Q: The target is a cohesin domain-containing protein from a Marinimicrobia bacterium.

Target sequence: MKTGRYIFLSLIFLISCEEEIALPTLSLTPESLSIDIGSVGELTLQINDLEDAIFGISLRIAYDSTGVSFAGSTEFGEGYFSSSEIVTFLKDTSSAIHIATTLTSGEGVSGSGILYTLEFEGKSQGSHLVEILPNFLFFYDSSGSKITIPNLIISSATINVE

Starting nanobody, numbered sequentially along its chain: QVQLQESGGGLVQAGGSLRLSCAASEHTDSTEALGWFRQAPGKEREFVAAIGGYDDDTYYADSVKGRFTISRDNAKRTQYLQMSSLKPEDTAVYYCAAAHFPIGVDRRGFYDYWGQGTQVTVSS

The predicted pose of the binder on its target:
Amino acid sequence: MKTGRYIFLSLIFLISCEEEIALPTLSLTPESLSIDIGSVGELTLQINDLEDAIFGISLRIAYDSTGVSFAGSTEFGEGYFSSSEIVTFLKDTSSAIHIATTLTSGEGVSGSGILYTLEFEGKSQGSHLVEILPNFLFFYDSSGSKITIPNLIISSATINVE
Amino acid sequence: QVQLQESGGGLVQAGGSLRLSCAASEHTDSTEALGWFRQAPGKEREFVAAIGGYDDDTYYADSVKGRFTISRDNAKRTQYLQMSSLKPEDTAVYYCAAAHFPIGVDRRGFYDYWGQGTQVTVSS
């Protein structure tokens, strides 16, 4: 077989193989959750495509306490931070949830993963916003300094109580 | 702006006790962590103790565990470091600190507000 006959096609392929860079997100999923009055539903707080390594995170999630109540969490940061030793703080003030997680050692974690799983009980019919409050969202590096995540997309959720 | 002011430092004999106080100029959110750090001459500032927001979980450096106790009184906007069984190695300037982060941590970068420091000298 002749060896050099179509080398030019490979060169064109290499020039066209530039991948799109995904923007980092911090999101509650699903964006729209339907539950009955008295039933418990689950929202997952997830990080995707974070390039910067974070050692800690602090945030607040506001919710409409006339429509839903916080029923607890089944995930406290171990999903995103994997097998690292962590400490998580969670306090429900009956209109917002203050959550923070930090590693106890190491340099931090980048990438994607489930950060928290939050359960809500339906109280009254309607559409009720569950919102990540941007003014209370902080990321920390391994020295404990606050860092800014460029182009971070923050996505909140709605609980429809039926 | 929150301003922090330490008091209660001084000279003490080895084996003695001392209580440091740190007053805040205005109320901060009760979700804040509070901490003490110290700096001996020629050394970097090192972690001593911290107390977490709301739940008052406490954390101590190994060198002071069992001898020092951190506490706070939110009504007085004051935190305390009770030091017992003091050693010459505890000689340092002690700084109080506060963080918006609600977990007491040993990394200085988490702390947003710092006092001016108070000298503790432990003589043998």
């Amino acid at each position: 077989m002749k060896t050099g006959r179509y080398i030019f096609l490979s060169l064109i392929f290499l020039i066209s193989c530039e991948e799109e860079i995904a923007l980092p997100t911090l999101s509650l999923t699903p964006e729209s959750l339907s539950i009955d009055i008295g039933s418990v539903g689950e929202l997952t707080l997830q990080i995707n495509d974070l390039e910067d390594a974070i050692f800690g995170i602090s945030l607040r999630i506001a919710y409409d306490s006339t429509g839903v109540s916080f029923a607890g969490s089944t995930e406290f940061g171990e999903g995103y931070f994997s097998s690292s030793e962590i400490v998580t703080f969670l306090k429900d003030t009956s209109s917002a949830i203050h959550i923070a997680t930090t590693l106890t050692s190491g340099e931090g974690v980048s990438g994607s993963g489930i950060l928290y799983t939050l359960e809500f009980e339906g109280k009254s019919q309607g559409s009720h916003l569950v919102e990540i409050l941007p003014n209370f969202l902080f990321f920390y590096d391994s020295s404990g300094s606050k860092i800014t995540i460029p182009n971070l997309i923050i996505s909140s959720a709605t609980i429809n109580v039926e | 702006q929150v301003q922090l002011q330490e008091s209660g430092g001084g000279l003490v004999q080895a084996g003695g006790s001392l209580r440091l106080s740190c007053a805040a100029s205005e109320h901060t959110d009760s979700t804040e962590a509070l901490g003490w750090f110290r700096q001996a001459p020629g050394k970097e500032r090192e972690f001593v103790a911290a107390i977490g927001g709301y739940d008052d979980d406490t954390y101590y450096a190994d060198s002071v565990k069992g001898r020092f106790t951190i506490s706070r009184d939110n009504a007085k906007r004051t935190q305390y470091l009770q030091m017992s069984s003091l050693k010459p190695e505890d000689t340092a300037v002690y700084y109080c600190a506060a963080a918006h982060f609600p977990i007491g941590v040993d990394r200085r970068g988490f702390y947003d507000y710092w006092g001016q420091g108070t000298q503790v000298t432990v003589s043998s």

A: All structures and binding effects here are computed estimates that experiments would have to confirm.

Q: Do Gly53Ser and Ile103Lys together push the binder's predicted affinity up or down?

A: Down, by a lot, and no reliable bound structure emerges. In the parent, the best design so far, Gly53 in CDR2 grazes target Phe89, while Ile103 in CDR3 rests on target Val87, Thr88, Phe89, Ala100 and Thr102. Burying a charge on that largely nonpolar patch is plausibly costly, though Ser53 may contribute. The parent stays.

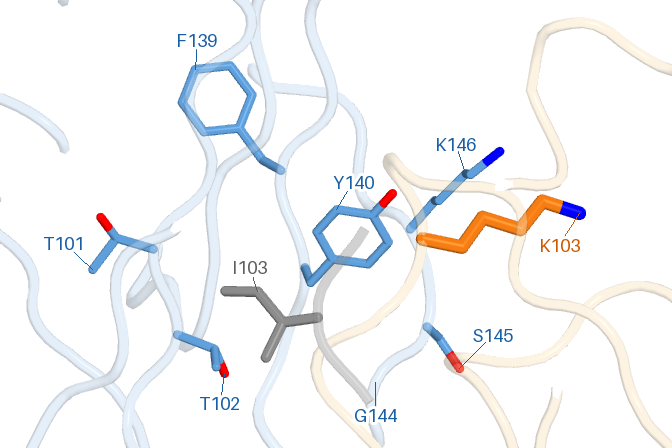
Ile103Lys laid onto the parent's pose near target Thr101, Thr102 and Tyr140, with the old side chain gray, the new one orange and target residues blue. These views use one predicted model apiece and draw its polar contacts as dashes; the text counts only contacts that most of the models share.

Q: Would Thr31Ile with Ile103Leu likely compromise the hold on the target?

A: Unlikely; the predicted hold stays about the same. Leu103, similarly hydrophobic, keeps isoleucine's contacts and adds target Thr101. In CDR1, position 31 leaves target His98, while Asp29 and Ser30 reach target Phe136. Binder Tyr54 and Arg107 lose some packing, so gains and losses may cancel. Neither replacement is kept.

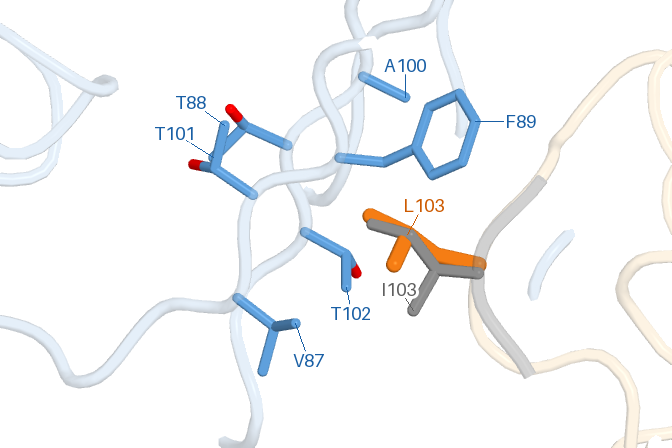
Ile103Leu beside target Val87, Phe89, Ala100 and Thr102.

Q: Which is predicted to bind more tightly, the Arg107Tyr variant or the parent?

A: The parent, by far, so it stays. Its Arg107 in CDR3 lies against target Phe55 and Ser143 and hydrogen-bonds to the backbone of target Ser142. The variant has no dependable placement, suggesting that a rigid ring cannot stand in for this long, flexible hydrogen-bond donor.

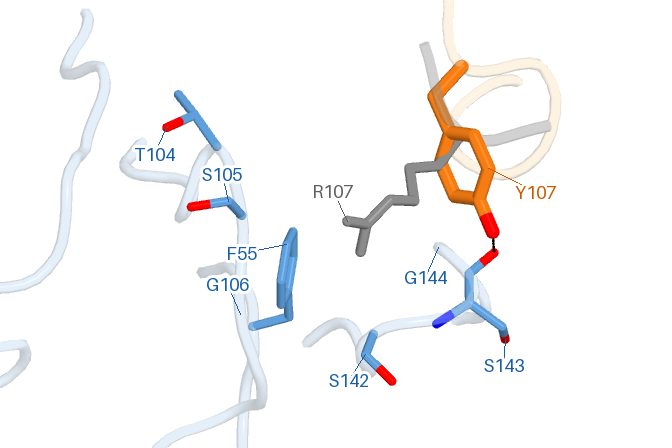
Arg107Tyr near target Phe55, Ser142 and Ser143.

Q: After Asp55His and Phe110Thr, does predicted binding go down?

A: Yes, it goes down, and the pair is dropped. Phe110 in CDR3 covers target Phe55 and Tyr140 and forms a backbone hydrogen bond with target Gly144; Thr110 makes no lasting contact. The binder docks differently, with position 55 in CDR2 moving from the edge of target Phe89 to target Phe76. Losing the aromatic ring is a likely cause, but is not isolated.

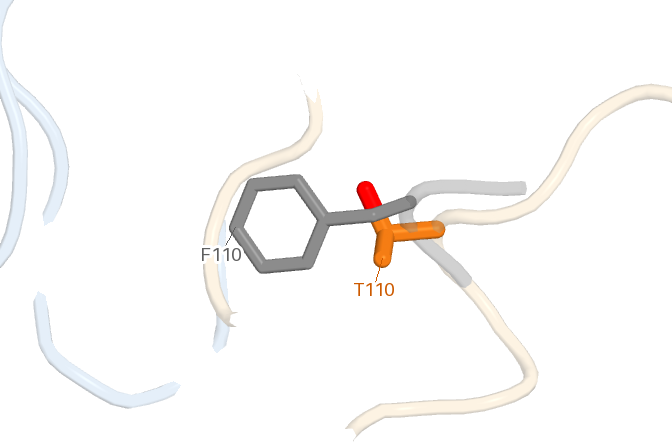
Phe110Thr, with the parent laid onto the new pose and no target residue close enough to draw.

Q: Judge the variant with Ile103Leu and Gly104Leu: does computed binding drop?

A: No, it climbs, and this becomes the parent. Leu103 again adds target Thr101, and Leu104 leans on target Thr102 where glycine had no stable contact. Binder Arg107 switches its hydrogen bond to the backbone of target Thr104, Thr31 gains one to target Arg60, and Gly109 loses one to target Ser143. Extra hydrophobic coverage may explain the gain, though neither leucine is tried alone.

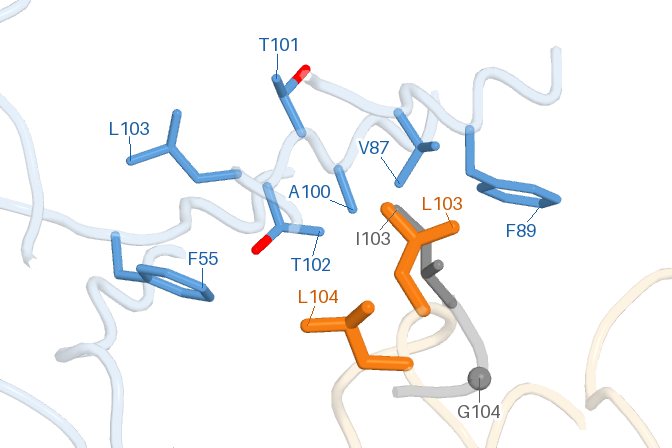
Ile103Leu and Gly104Leu beside target Val87, Phe89 and Thr102.

Q: Choose one label for Pro102Lys with Phe110Leu: beneficial, detrimental or neutral.

A: Strongly detrimental in the prediction, with no convincing complex, so both are discarded. Pro102 in CDR3 sits on target Phe89 and Ala100, and Phe110 on target Phe55, Tyr140, Ser143 and Gly144. Lysine brings charge and flexibility to a nonpolar spot, while leucine gives up a flat ring; either could be responsible.

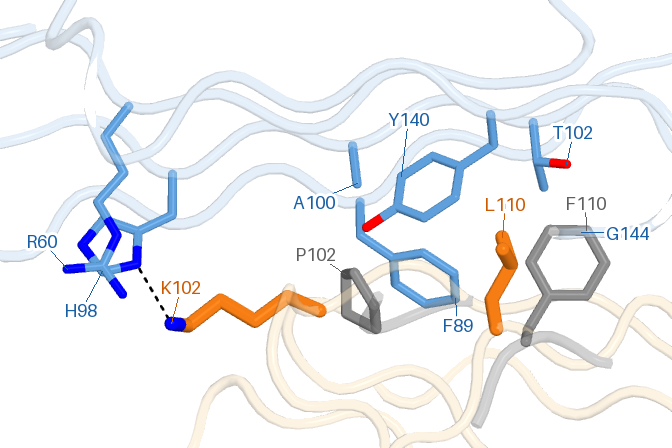
Pro102Lys and Phe110Leu near target Phe89, Ala100 and Tyr140.

Q: Which way do Tyr54Met and Gly109Asn push the modelled affinity?

A: Down, so the parent stands. Tyr54 in CDR2 contacts target Phe89, Lys91 and His98 and hydrogen-bonds to that histidine; methionine retains only Lys91. Position 109 in CDR3 merely brushes the target loop around Ser143 either way, which points tentatively to the lost tyrosine.

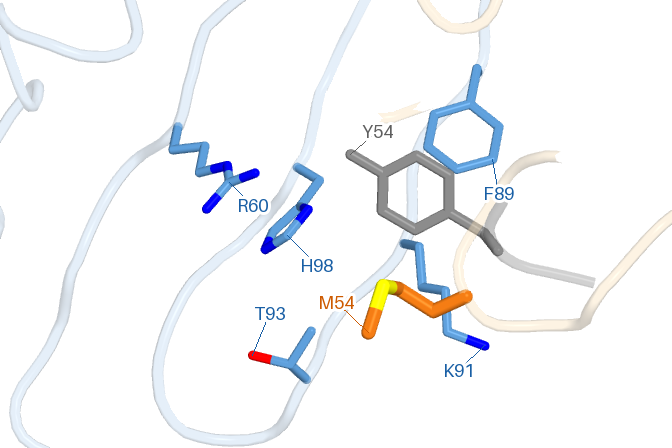
Tyr54Met near target Phe89, Lys91 and His98.

Q: Is Asp29Pro likely to loosen the binder's grip?

A: Unlikely; the predicted grip is about unchanged. Asp29 in CDR1 forms a salt bridge with target Arg60, which proline cannot. Binder Glu32 takes over that bridge and also engages target Lys91 and His98, perhaps offsetting this loss and those at binder Thr31 and Tyr54. The replacement is not carried forward.

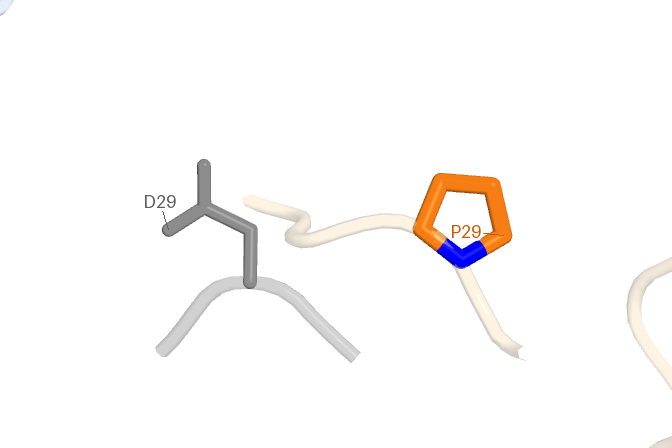
Asp29Pro, with the parent laid onto the new pose and no target residue within drawing range.

Q: Compare the parent with the variant carrying Tyr54Asn and Pro102Val: which should bind more tightly?

A: The parent is predicted to, by a wide margin, and is retained. The variant finds no trustworthy position. Both original residues touch target Phe89, so shrinking the tyrosine while freeing the proline's constrained backbone may undermine that patch from two sides.

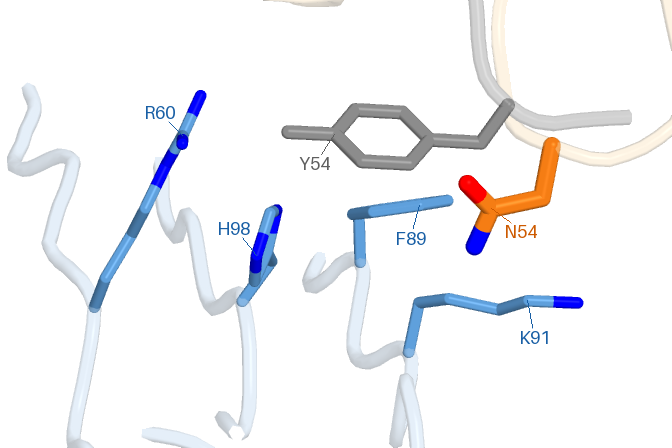
Tyr54Asn laid onto the parent's pose near target Arg60, Phe89, Lys91 and His98.

Q: With Leu104Trp and Phe110Tyr, does expected binding fall?

A: Yes, it falls steeply, leaving no credible docking, and both are rejected. Tryptophan may be too bulky where Leu104 meets target Thr102, or tyrosine's hydroxyl may fit poorly where Phe110 meets target Phe55 and Tyr140. This pair cannot separate the two possibilities.

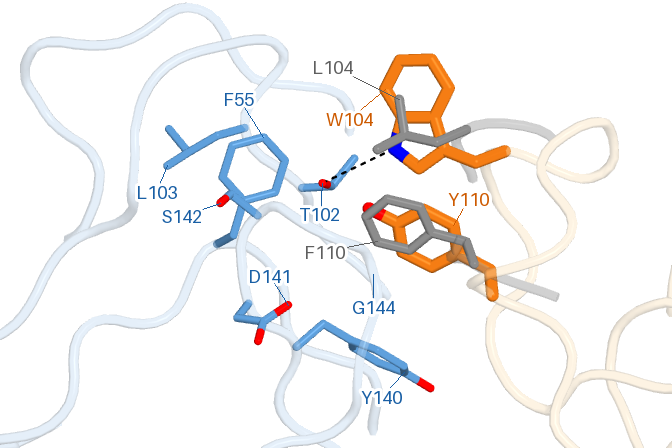
Leu104Trp and Phe110Tyr near target Phe55, Thr102 and Tyr140.

Q: Judge Thr31Ile on its own: does predicted binding drop?

A: No, it climbs, giving a new parent. Thr31's hydrogen bond to target Arg60 disappears, and isoleucine makes no persistent contact. Binder Asp29 trades its salt bridge with Arg60 for a hydrogen bond through its own backbone, and joins Ser30 against target Phe136, while binder Tyr54 leaves target Phe89 and Lys91. The benefit seems indirect, perhaps from resettling CDR1. The earlier variant with Ile31 came out level, so context may matter.

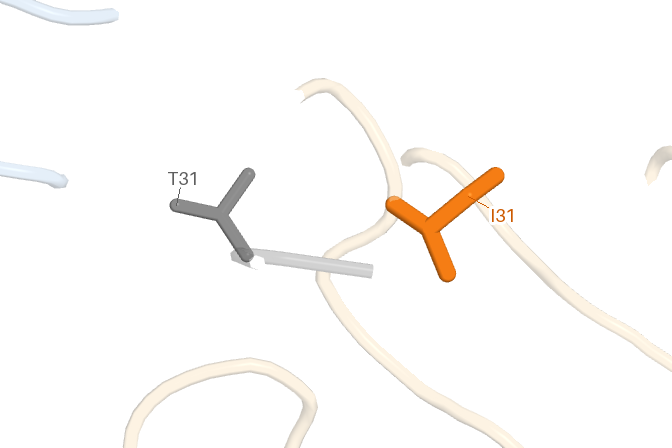
Thr31Ile, with the previous parent laid onto the new pose and no target residue near enough to show.

Q: Is Ala33Ile with His100Asn beneficial, detrimental or neutral?

A: Beneficial, as modelled, and both are carried forward. Asn100 in CDR3 keeps histidine's packing against target Phe138 and Lys146 and adds a hydrogen bond to the lysine, a natural partner for an amide oxygen. Position 33 in CDR1 has no regular target contact before or after. The new bond could explain the gain, but Ile33 might help from within the binder.

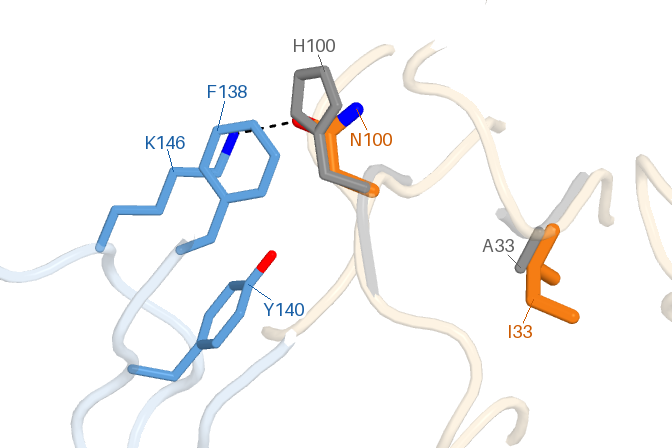
His100Asn and Ala33Ile, shown with target Phe138, Tyr140 and Lys146.

Q: Do Ser30Trp and Leu103Tyr move the computed affinity up or down?

A: Far down, with no well-defined complex, so the parent remains. Ser30 lies against target Phe136, and Leu103 fits among target Val87, Phe89 and Thr102. Both replacements add large rings where smaller side chains already touch, so crowding at either site is plausible.

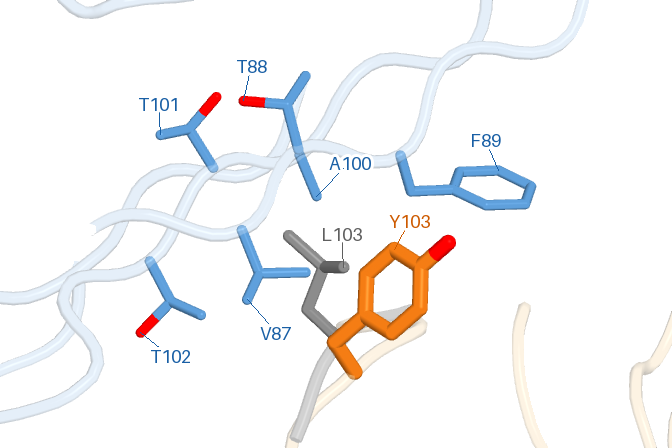
Leu103Tyr beside target Val87, Phe89, Ala100 and Thr102.

Q: Would Asn100His with Arg108Pro likely compromise the hold?

A: Yes, severely in the prediction, and neither is adopted. Position 100 loses target Phe138 and Lys146 and only skims target Arg60. Position 108 has no consistent target contact with either residue. Since His100 works in earlier parents, proline may be distorting CDR3, though the pair leaves that unproven.

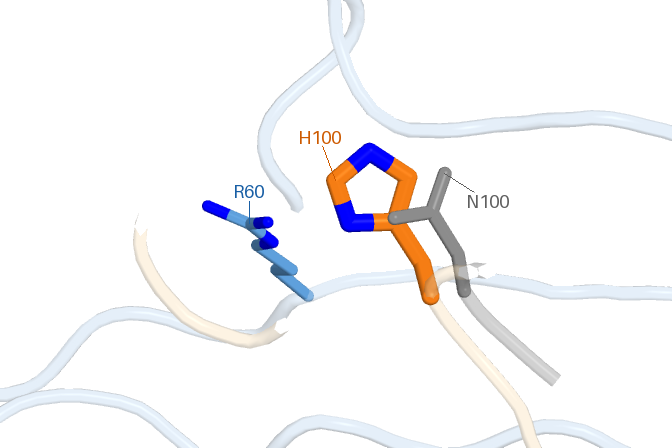
Asn100His near target Arg60, with the parent laid onto the new pose.

Q: Between Tyr54Ser and the parent, which is the tighter predicted binder?

A: The parent, by a large margin, so it is kept. Tyr54 now rests on target Arg60 and His98, whereas serine holds neither. Binder Glu32 also loses its packing on target His98, though it gains a salt bridge with target Lys91. This lone replacement suggests that the large ring matters, consistent with the methionine and asparagine variants.

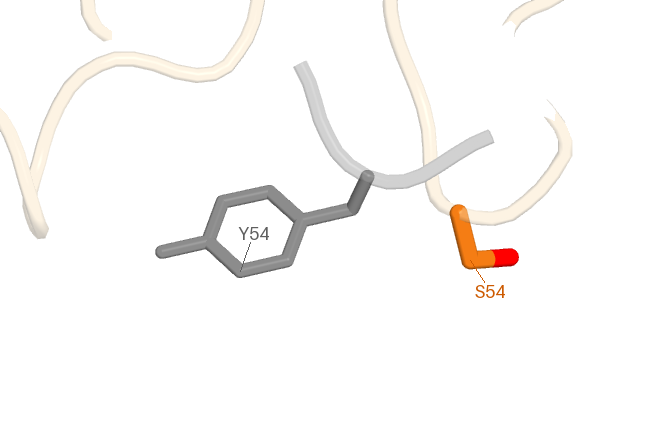
Tyr54Ser, with the parent laid onto the new pose and no target residue close enough to appear.

Q: After Ser30Asn and Pro102Asp, does modelled binding go down?

A: Yes, sharply, and both are set aside. Position 30 leaves target Phe136, and Asp102 keeps target Phe89 but loses target Ala100. The binder shifts, and its Asp29 and Glu32 lose their bonds to target Arg60. A carboxylate probably suits proline's nonpolar site poorly, though Asn30 may share the blame.

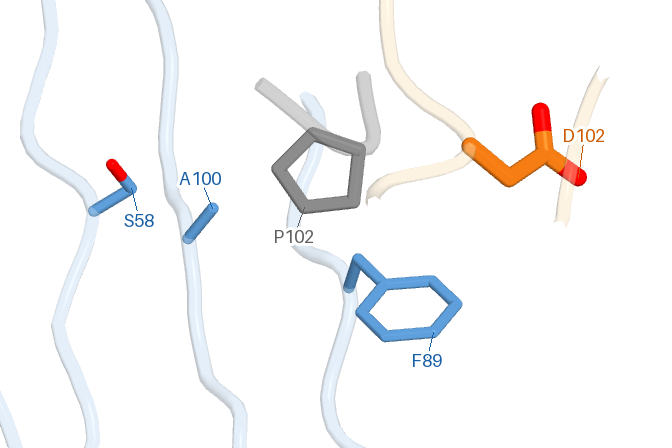
Pro102Asp near target Ser58, Phe89 and Ala100.

Q: Which design is best overall?

A: The one carrying Thr31Ile, Ala33Ile, His100Asn, Ile103Leu and Gly104Leu. It is predicted to bind far better than the starting nanobody, with a confidently modelled interface.

Its sequence: QVQLQESGGGLVQAGGSLRLSCAASEHTDSIEILGWFRQAPGKEREFVAAIGGYDDDTYYADSVKGRFTISRDNAKRTQYLQMSSLKPEDTAVYYCAAANFPLLVDRRGFYDYWGQGTQVTVSS

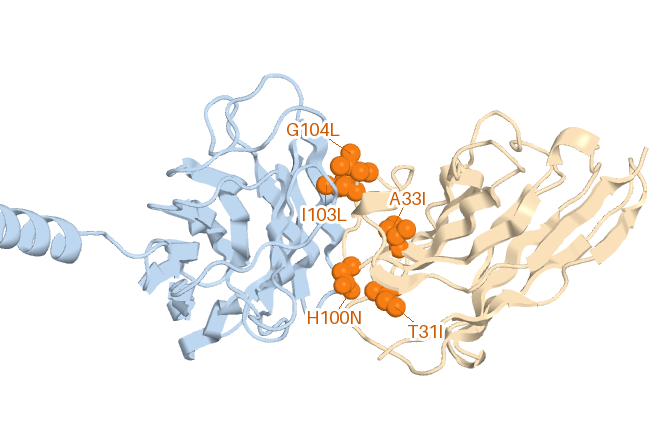
The whole final complex, with the target pale blue, the binder pale orange and side chains that differ from the start as orange spheres.

Q: What does this target want from a binder?

A: The predictions favor a hydrophobic CDR3 laid across the target's strands: Pro102 on target Phe89 and Ala100, leucines at 103 and 104 around target Thr102, and Phe110 on target Phe55 and Tyr140. Binder Phe101 also meets Tyr140, but is never varied.

Around that core, they favor binder Tyr54 against target Arg60 and His98, and Arg107 donating a hydrogen bond to the target backbone. Binder Asn100 and Asp112 pair with target Lys146, and Glu32 with target Arg60, although these bonds are not tested individually. Ile31 appears to help indirectly, with binder Asp29 and Ser30 settling on target Phe136.

They disfavor a small residue at binder position 54 and tyrosine at 107. Less certainly, because the evidence comes from paired replacements, they argue against charge at 102 or 103, bulky rings at 30, 103 or 104, proline at 108, and giving up Pro102 or Phe110.